# Binder replacements against a D-Ala-D-Ala carboxypeptidase family protein

The target is a D-Ala-D-Ala carboxypeptidase family metallohydrolase from Butyricimonas.

Target sequence: MRLSNNFKLEEFERSNTAGQLGIDNTAPREAIDNLSRLCTLLLQPLRDYYKTKIFINSGYRSPDLNTRIGGTPNSQHLRGQAADIRFTGMDTLPDVLKKYGVSFDQLIIYPTFVHLSYVSVKENRKQIIYK

Starting binder: MTELFEELLSEASPAYLYQFYKRAYKQVMKHPDLLSESIEEDAKFYEAFLEYLKKNYPEEVKDYKYQ

Predicted complex (target, then binder):
């Protein structure tokens, strides 16, 4: 199922851990709707801006998967509102988000990837957190 | 809605805001048959904001990419 020009639902459902443990990580309709917002209004515009592939390390997490990997009970991944991503040039992402007044909820900077989330234009917090 | 426009304009220039929000709205318009109810409210906001920018900052948002 295609969510935007460069993003398919399967990329957000893919988990090596789920496969190894026999966990069904199929996104429900509500998570698909949230992933569609994240892709259309945030990830795809950023992909077009950077002109490079954005790799999805982790997207939707079912409750069972989230528990098994030690995720928090209120993780945005449980609702399809977030993705852990990596791409060439992501070190500039905090500056780009500020420069263009981009609507996003959280950007969490990890050493090798970033967590990026979208809720809605009215609810997005525009938080940048360094781990 | 007007308060959120003012907040965005306090954070970034009209030219930069227009460039990003136009990119995002363009994605919405590429696939109108895939729009969910969850996207519709944000799409209406983006459309209104782009029109607001064109009306109030015409020289700063002039689209020279499509000559």
């Amino acid at each position: 199922m295609r969510l935007s020009n460069n993003f398919k639902l399967e990329e957000f459902e893919r988990s090596n851990t789920a496969g190894q443990l026999g966990i069904d990580n199929t996104a429900p309709r509500e998570a698909i709707d949230n992933l569609s917002r994240l892709c259309t209004l945030l990830l795809q515009p950023l992909r077009d801006y950077y002109k490079t592939k954005i790799f999805i390390n982790s997207g939707y997490r079912s409750p069972d998967l989230n528990t098994r990997i030690g995720g928090t009970p209120n993780s945005q991944h449980l609702r399809g509102q977030a993705a852990d991503i990596r791409f060439t040039g992501m070190d500039t992402l905090p500056d780009v988000l500020k420069k263009y007044g981009v609507s996003f909820d959280q950007l969490i900077i990890y050493p090798t990837f970033v967590h990026l989330s979208y809720v809605s234009v009215k609810e997005n917090r525009k938080q940048i957190i360094y781990k | 809605m007007t308060e959120l426009f003012e907040e965005l304009l306090s954070e970034a220039s009209p030219a930069y805001l227009y460039q990003f929000y136009k990119r995002a709205y363009k994605q919405v318009m590429k696939h109108p048959d895939l729009l969910s109810e969850s996207i519709e409210e944000d799409a209406k906001f983006y459309e209104a904001f782009l029109e607001y920018l064109k009306k109030n900052y015409p020289e700063e948002v002039k689209d020279y990419k499509y000559q």

All structures and binding effects described here are computed predictions, not laboratory measurements.

## D42->P

What's the binding verdict on D42->P? Unfavorable: predicted binding is far weaker than for the template, the best design so far, which here is the starting binder.

In the binder's third helix, D42 hydrogen-bonds to target Y118 and the V121 backbone, and touches target L41 and S120. With proline, no reliable bound arrangement emerges. Proline cannot make those side-chain bonds and probably distorts the helix too.

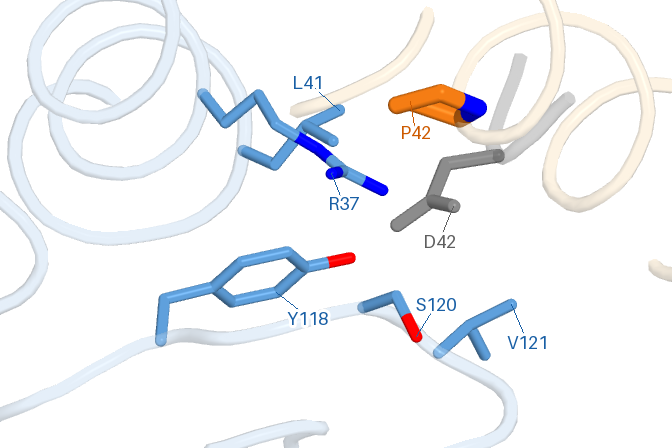
D42->P laid onto the template's pose, with the old side chain gray, the new one orange and target R37, L41, Y118, S120 and V121 blue. Here and below, any dashes link polar atoms that lie close in one sampled model; a bond that most other predictions lack is treated as absent in the text.

## Y16->N

Would the Y16->N mutant be preferred over the template? Yes, it is predicted to bind better.

Y16, in the binder's second helix, rests against target K99 and Y100. Asparagine keeps both contacts and adds a hydrogen bond to the K99 backbone, a plausible source of the gain. This mutant becomes the template.

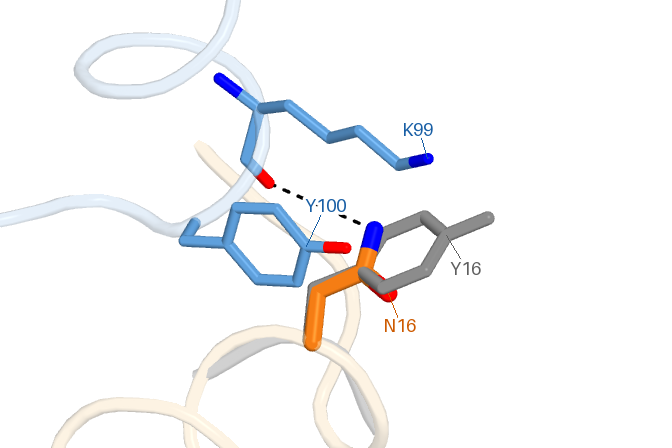
Y16->N beside target K99 and Y100.

## I39->L

Is I39->L predicted to strengthen or weaken binding? It is predicted to strengthen it.

In the binder's third helix, isoleucine touches target S36 and R37, whereas leucine reaches target R37, T40 and L41. Branching farther from the backbone may let it meet the nonpolar L41. Although binder D42 loses a salt bridge to target R37, L39 joins N16 in the template.

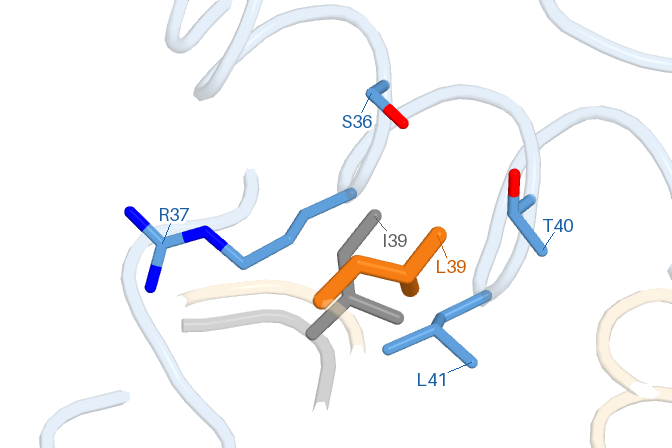
I39->L among target S36, R37, T40 and L41.

## L34->N

Does the L34->N mutant hold the target more tightly? Seemingly not; its predicted grip stays similar.

This binder loop residue still touches target L3, and gains hydrogen bonds to target S36 and the backbone of R2 and L3. These may only repay the cost of taking polar groups out of water. The template keeps L34.

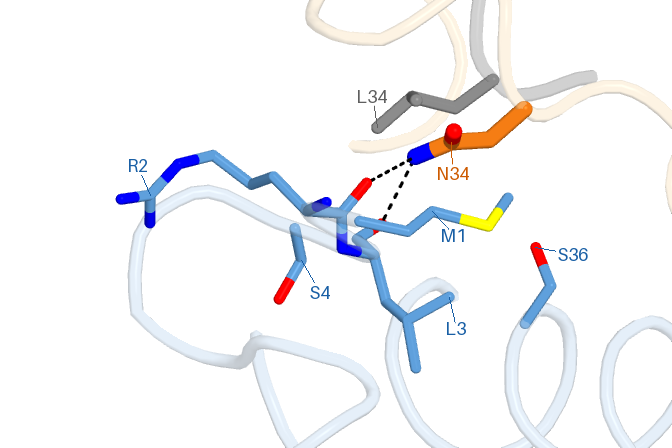
L34->N near target R2, L3 and S36.

## E11->Q

Is the E11->Q mutant going to bind worse? No, it is expected to bind about equally.

In the binder's first helix, a salt bridge to target K126 becomes a hydrogen bond, suggesting that a neutral polar partner suffices. The template keeps E11.

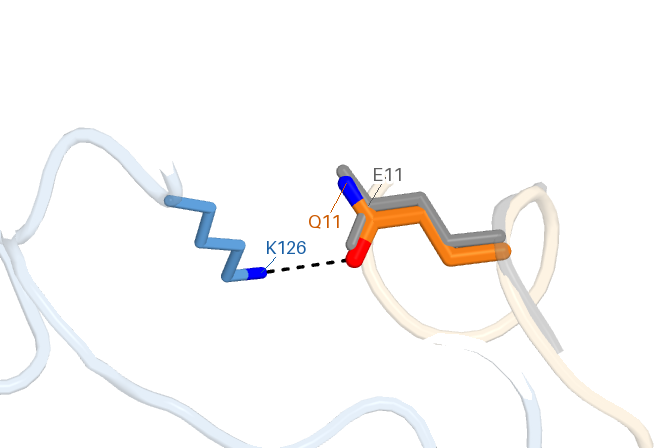
E11->Q beside target K126.

## L4->A + L17->H + L39->I

What's the verdict on L4->A + L17->H + L39->I? Unfavorable: much weaker predicted binding.

Alanine in the binder's first helix loses L4's contacts with target V121 and K122, while H17 in the second still touches target G101. Binder I39 retreats from target T40 and L41, undoing an earlier gain, which probably explains part of the drop.

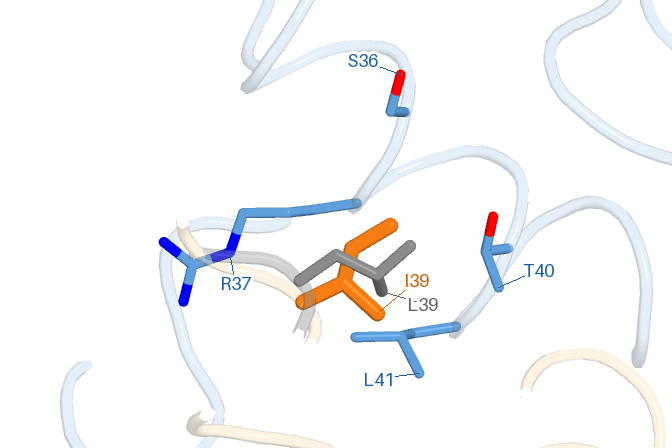
L39->I among target S36, R37, T40 and L41.

## N16->K + L34->Q + S36->R

Would N16->K + L34->Q + S36->R be preferred for engaging the target? No, the template is predicted to bind better.

Binder K16 gives up the bond to target K99's backbone and brings a positive charge near that lysine. In the binder loop, Q34 touches target M1 instead of L3, and R36 finds no lasting partner. Repulsion may contribute, but its effect is not isolated.

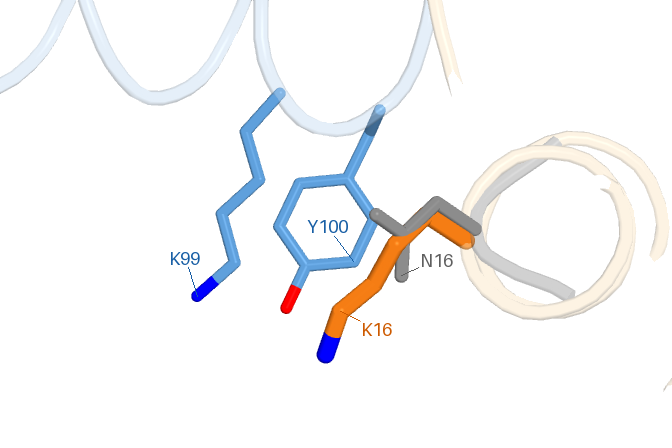
N16->K beside target K99 and Y100.

## L39->D

Is L39->D predicted to strengthen or weaken binding? It is predicted to weaken it greatly.

Binder L39 lies against target R37, T40 and L41, but the mutant cannot be placed reliably on the target. Despite the nearby arginine, this spot seems to call for a nonpolar side chain.

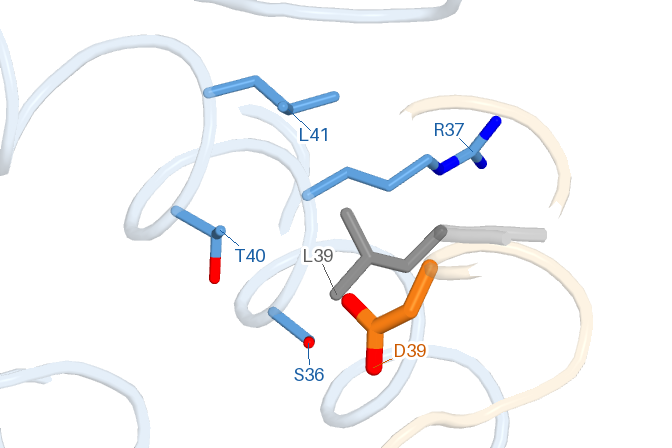
L39->D laid onto the template's pose, near target R37, T40 and L41.

## M29->L + L34->N + Y66->N

Does M29->L + L34->N + Y66->N hold the target more tightly? Seemingly yes, according to the prediction.

Binder N34 again bonds to the backbone of target R2 and L3. Nearby, binder H31 gains a hydrogen bond to target N5, and binder V28 meets target T40. Binder positions 29 (second helix) and 66 (tail) have no stable target contact before or after.

Since L34->N alone makes no real difference, at least one of the other replacements seems to matter, perhaps by adjusting the binder's fold. All three enter the template.

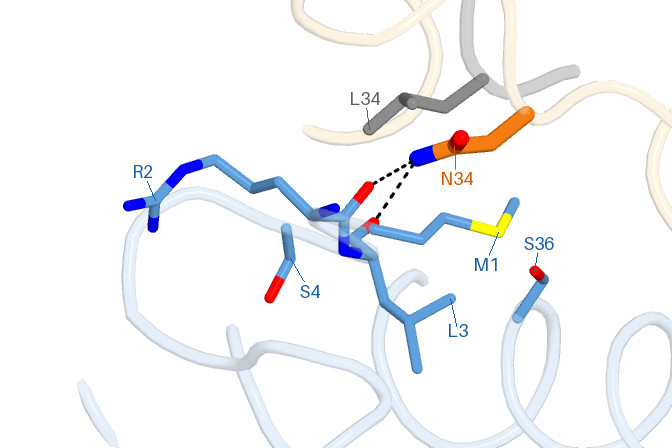
L34->N near target R2, L3 and S36.

## F20->L + R23->E + F45->Y

Is F20->L + R23->E + F45->Y going to bind worse? Yes, far worse in the prediction.

In the binder's second helix, L20 loses target P45 and shifts toward target Y49 and Y100. Binder E23 trades arginine's contacts with target P45 and Y49 for a likely repulsion from target D48. Binder Y45, in the third helix, adds a hydrogen bond to target K122, apparently too little to compensate.

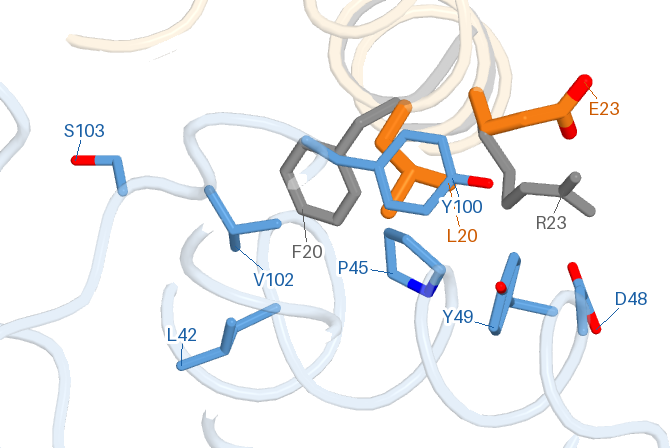
F20->L + R23->E near target P45, D48, Y49, Y100 and V102.

## Y21->N + D42->N + F45->W

What's the binding verdict on Y21->N + D42->N + F45->W? Unfavorable: modelled binding is far weaker.

Shortening binder Y21 removes its hydrogen bond to the target G101 backbone. Binder N42 keeps aspartate's hydrogen bonds but fits less closely against target Y118, S120 and V121, while binder W45 still touches V121. Either loss could matter, and the replacements cannot be judged separately.

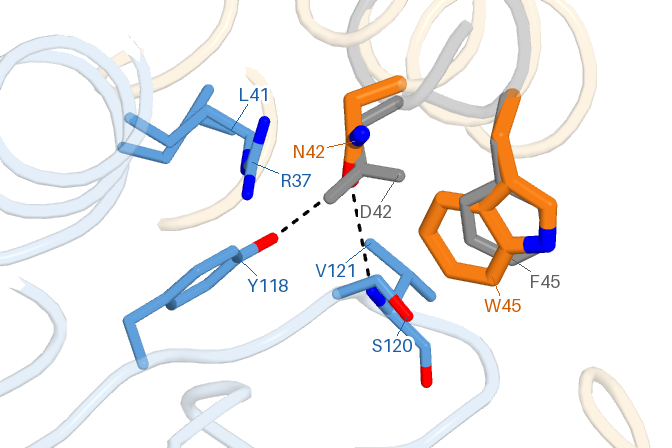
D42->N + F45->W near target L41, Y118, S120 and V121.

## V28->F + S36->Q + L39->V

Would V28->F + S36->Q + L39->V be preferred over the template? No, the template is expected to bind far better.

The binder docks differently. Its F28 lies against target N5 and D48 instead of T40, and its Q36 and V39 have no lasting target contacts. Extra bulk at 28 and shorter reach at 39 may together spoil the fit.

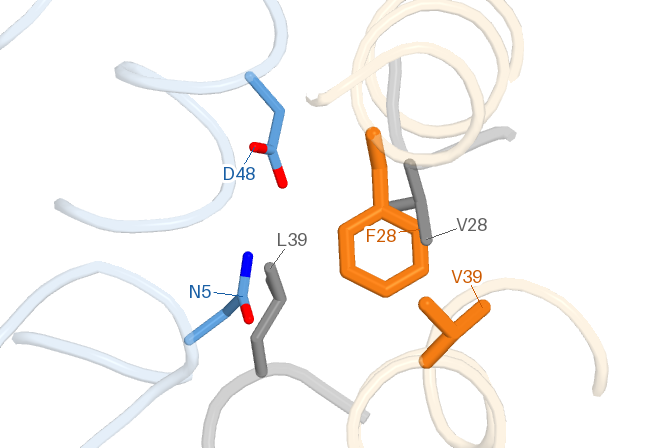
V28->F + L39->V with target N5 and D48, the template laid onto the mutant's pose.

## V28->I

Is V28->I predicted to strengthen or weaken binding? It is predicted to weaken it.

This residue in the binder's second helix switches from target T40 to L41. Binder A24 loses target P45, and binder N34 loses its bond to target R2. Even one added carbon seems to nudge neighbors out of place.

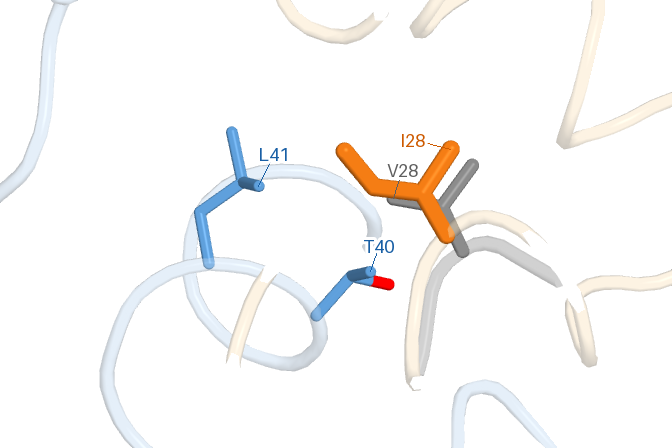
V28->I beside target T40 and L41.

## N16->S + Q27->D + L39->M

Does N16->S + Q27->D + L39->M hold on more tightly? Seemingly not; its computed grip loosens sharply.

Binder Q27, in the second helix, touches target T40 and Q44 and hydrogen-bonds to target D48; aspartate instead confronts D48 with a like charge. Binder S16 lacks the bond to target K99, and binder M39 misses target L41. Each change could contribute.

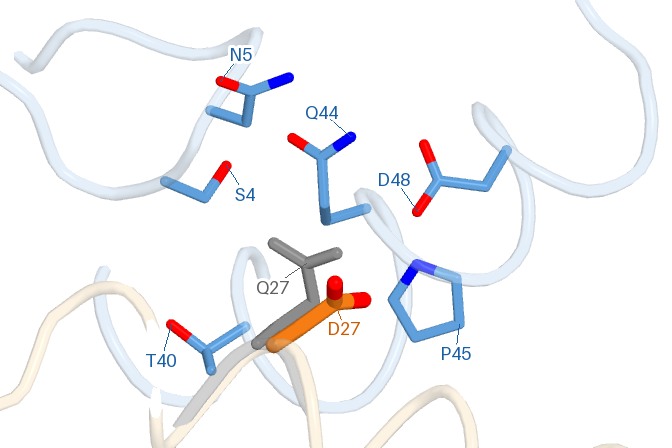
Q27->D near target T40, Q44 and D48.

## E37->K

Is the E37->K mutant going to bind worse? No, predicted binding is about equal.

Neither side chain at this position in the binder's third helix steadily engages the target, which probably explains why reversing the charge is tolerated. The template keeps E37.

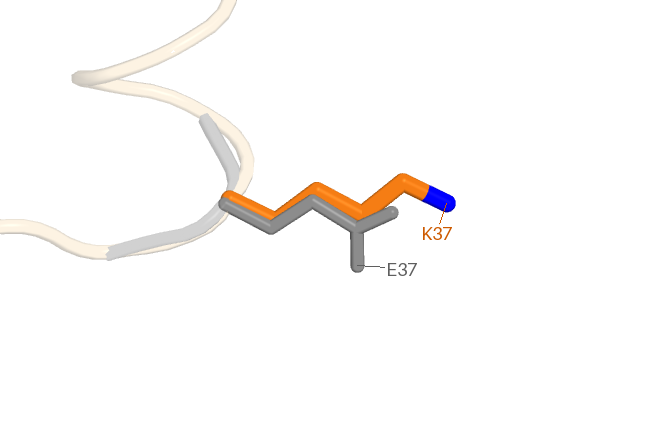
E37->K, with no target residue near enough to draw.

## L17->V + F20->L + Y46->F

What's the verdict on L17->V + F20->L + Y46->F? Unfavorable: predicted binding falls steeply.

Binder V17 only grazes target Y100 and G101, and F46, in the binder's third helix, lacks the hydroxyl that bonds to target Y118. Binder L20 still reaches target P45 and V102, but binder E11 loses its salt bridge. The damage may be cumulative.

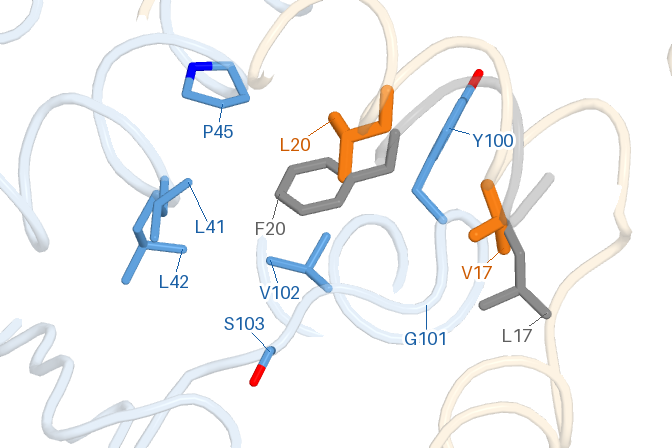
L17->V + F20->L near target P45, Y100, G101 and V102.

## A24->E

Would A24->E be preferred for engaging the target? No, the template is predicted to bind much better.

In the binder's second helix, both alanine and glutamate sit against target L41 and P45. Pressing a larger, charged group onto this nonpolar patch is probably costly, and binder H31 also loses a hydrogen bond to target N5.

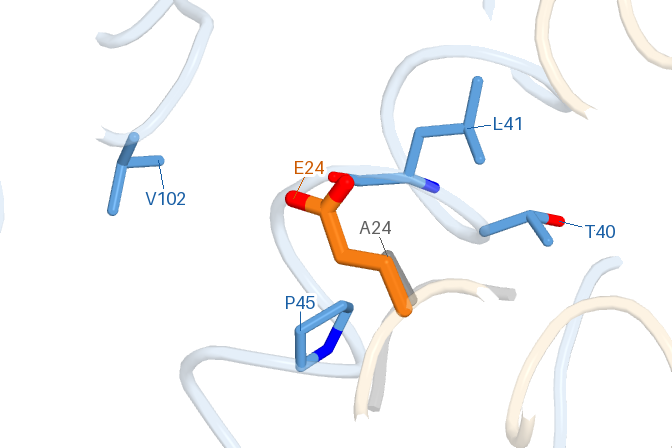
A24->E near target T40, L41, P45 and V102.

## L17->Y + R23->E + D42->P

Is L17->Y + R23->E + D42->P predicted to strengthen or weaken binding? It is predicted to weaken it severely.

No dependable complex emerges, so new contacts cannot be read. D42->P is very damaging alone in the starting binder and may be explanation enough.

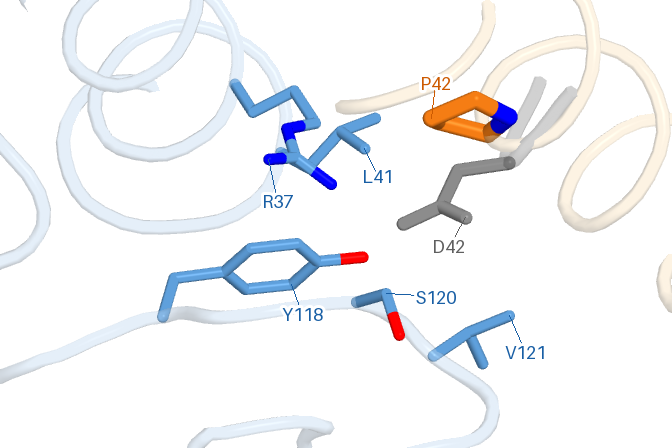
D42->P laid onto the template's pose, near target L41, Y118, S120 and V121.

## E11->Q

Does E11->Q make the current template hold on more tightly? Seemingly not; the modelled grip stays similar.

As before, glutamine exchanges the salt bridge with target K126 for a hydrogen bond, so the charge appears dispensable. E11 stays.

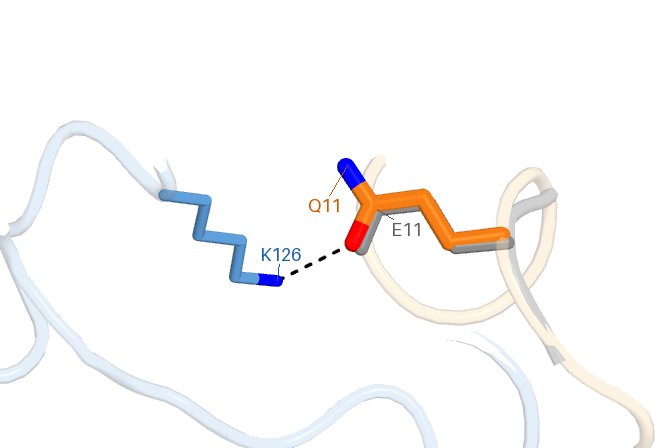
E11->Q beside target K126.

## What this target wants from a binder

The best design carries Y16->N + M29->L + L34->N + I39->L + Y66->N and is predicted to bind far better than the starting binder.

Final binder: MTELFEELLSEASPANLYQFYKRAYKQVLKHPDNLSESLEEDAKFYEAFLEYLKKNYPEEVKDYKNQ

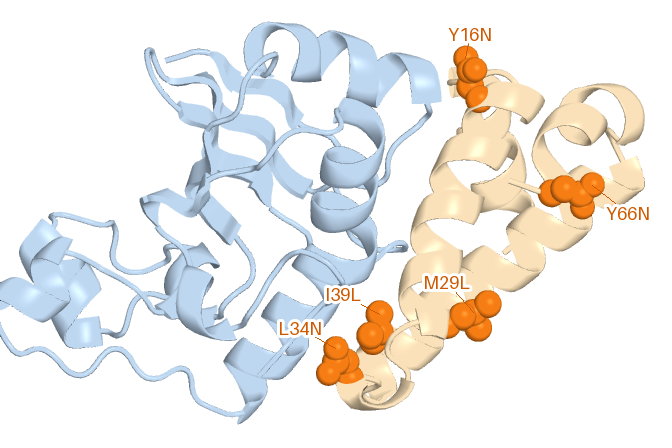
The final complex, with the target pale blue, the binder pale orange and side chains that differ from the start as orange spheres.

Along the target helix spanning R37 to Y49, the predictions favor closely sized nonpolar side chains: leucine at binder position 39, alanine at 24 and valine at 28. They also favor hydrogen bonds from binder N16 to the target K99 backbone, and from binder D42 to target Y118 and the V121 backbone.

The favored design keeps binder F20 against target P45 and V102, and binder R23 along target P45 and Y49. Its Y21, Q27 and Y46 hydrogen-bond to the target's G101 backbone, D48 and Y118, respectively. Support for these comes only from combined replacements, and binder N34 is favored only alongside L29 and N66. Binder positions 11 and 37 tolerate the charge changes tried.

The predictions argue against proline at binder position 42, acidic residues at 24 or 39, and extra bulk at 28. Less certainly, they disfavor placing negative charge near target D48 or positive charge near target K99.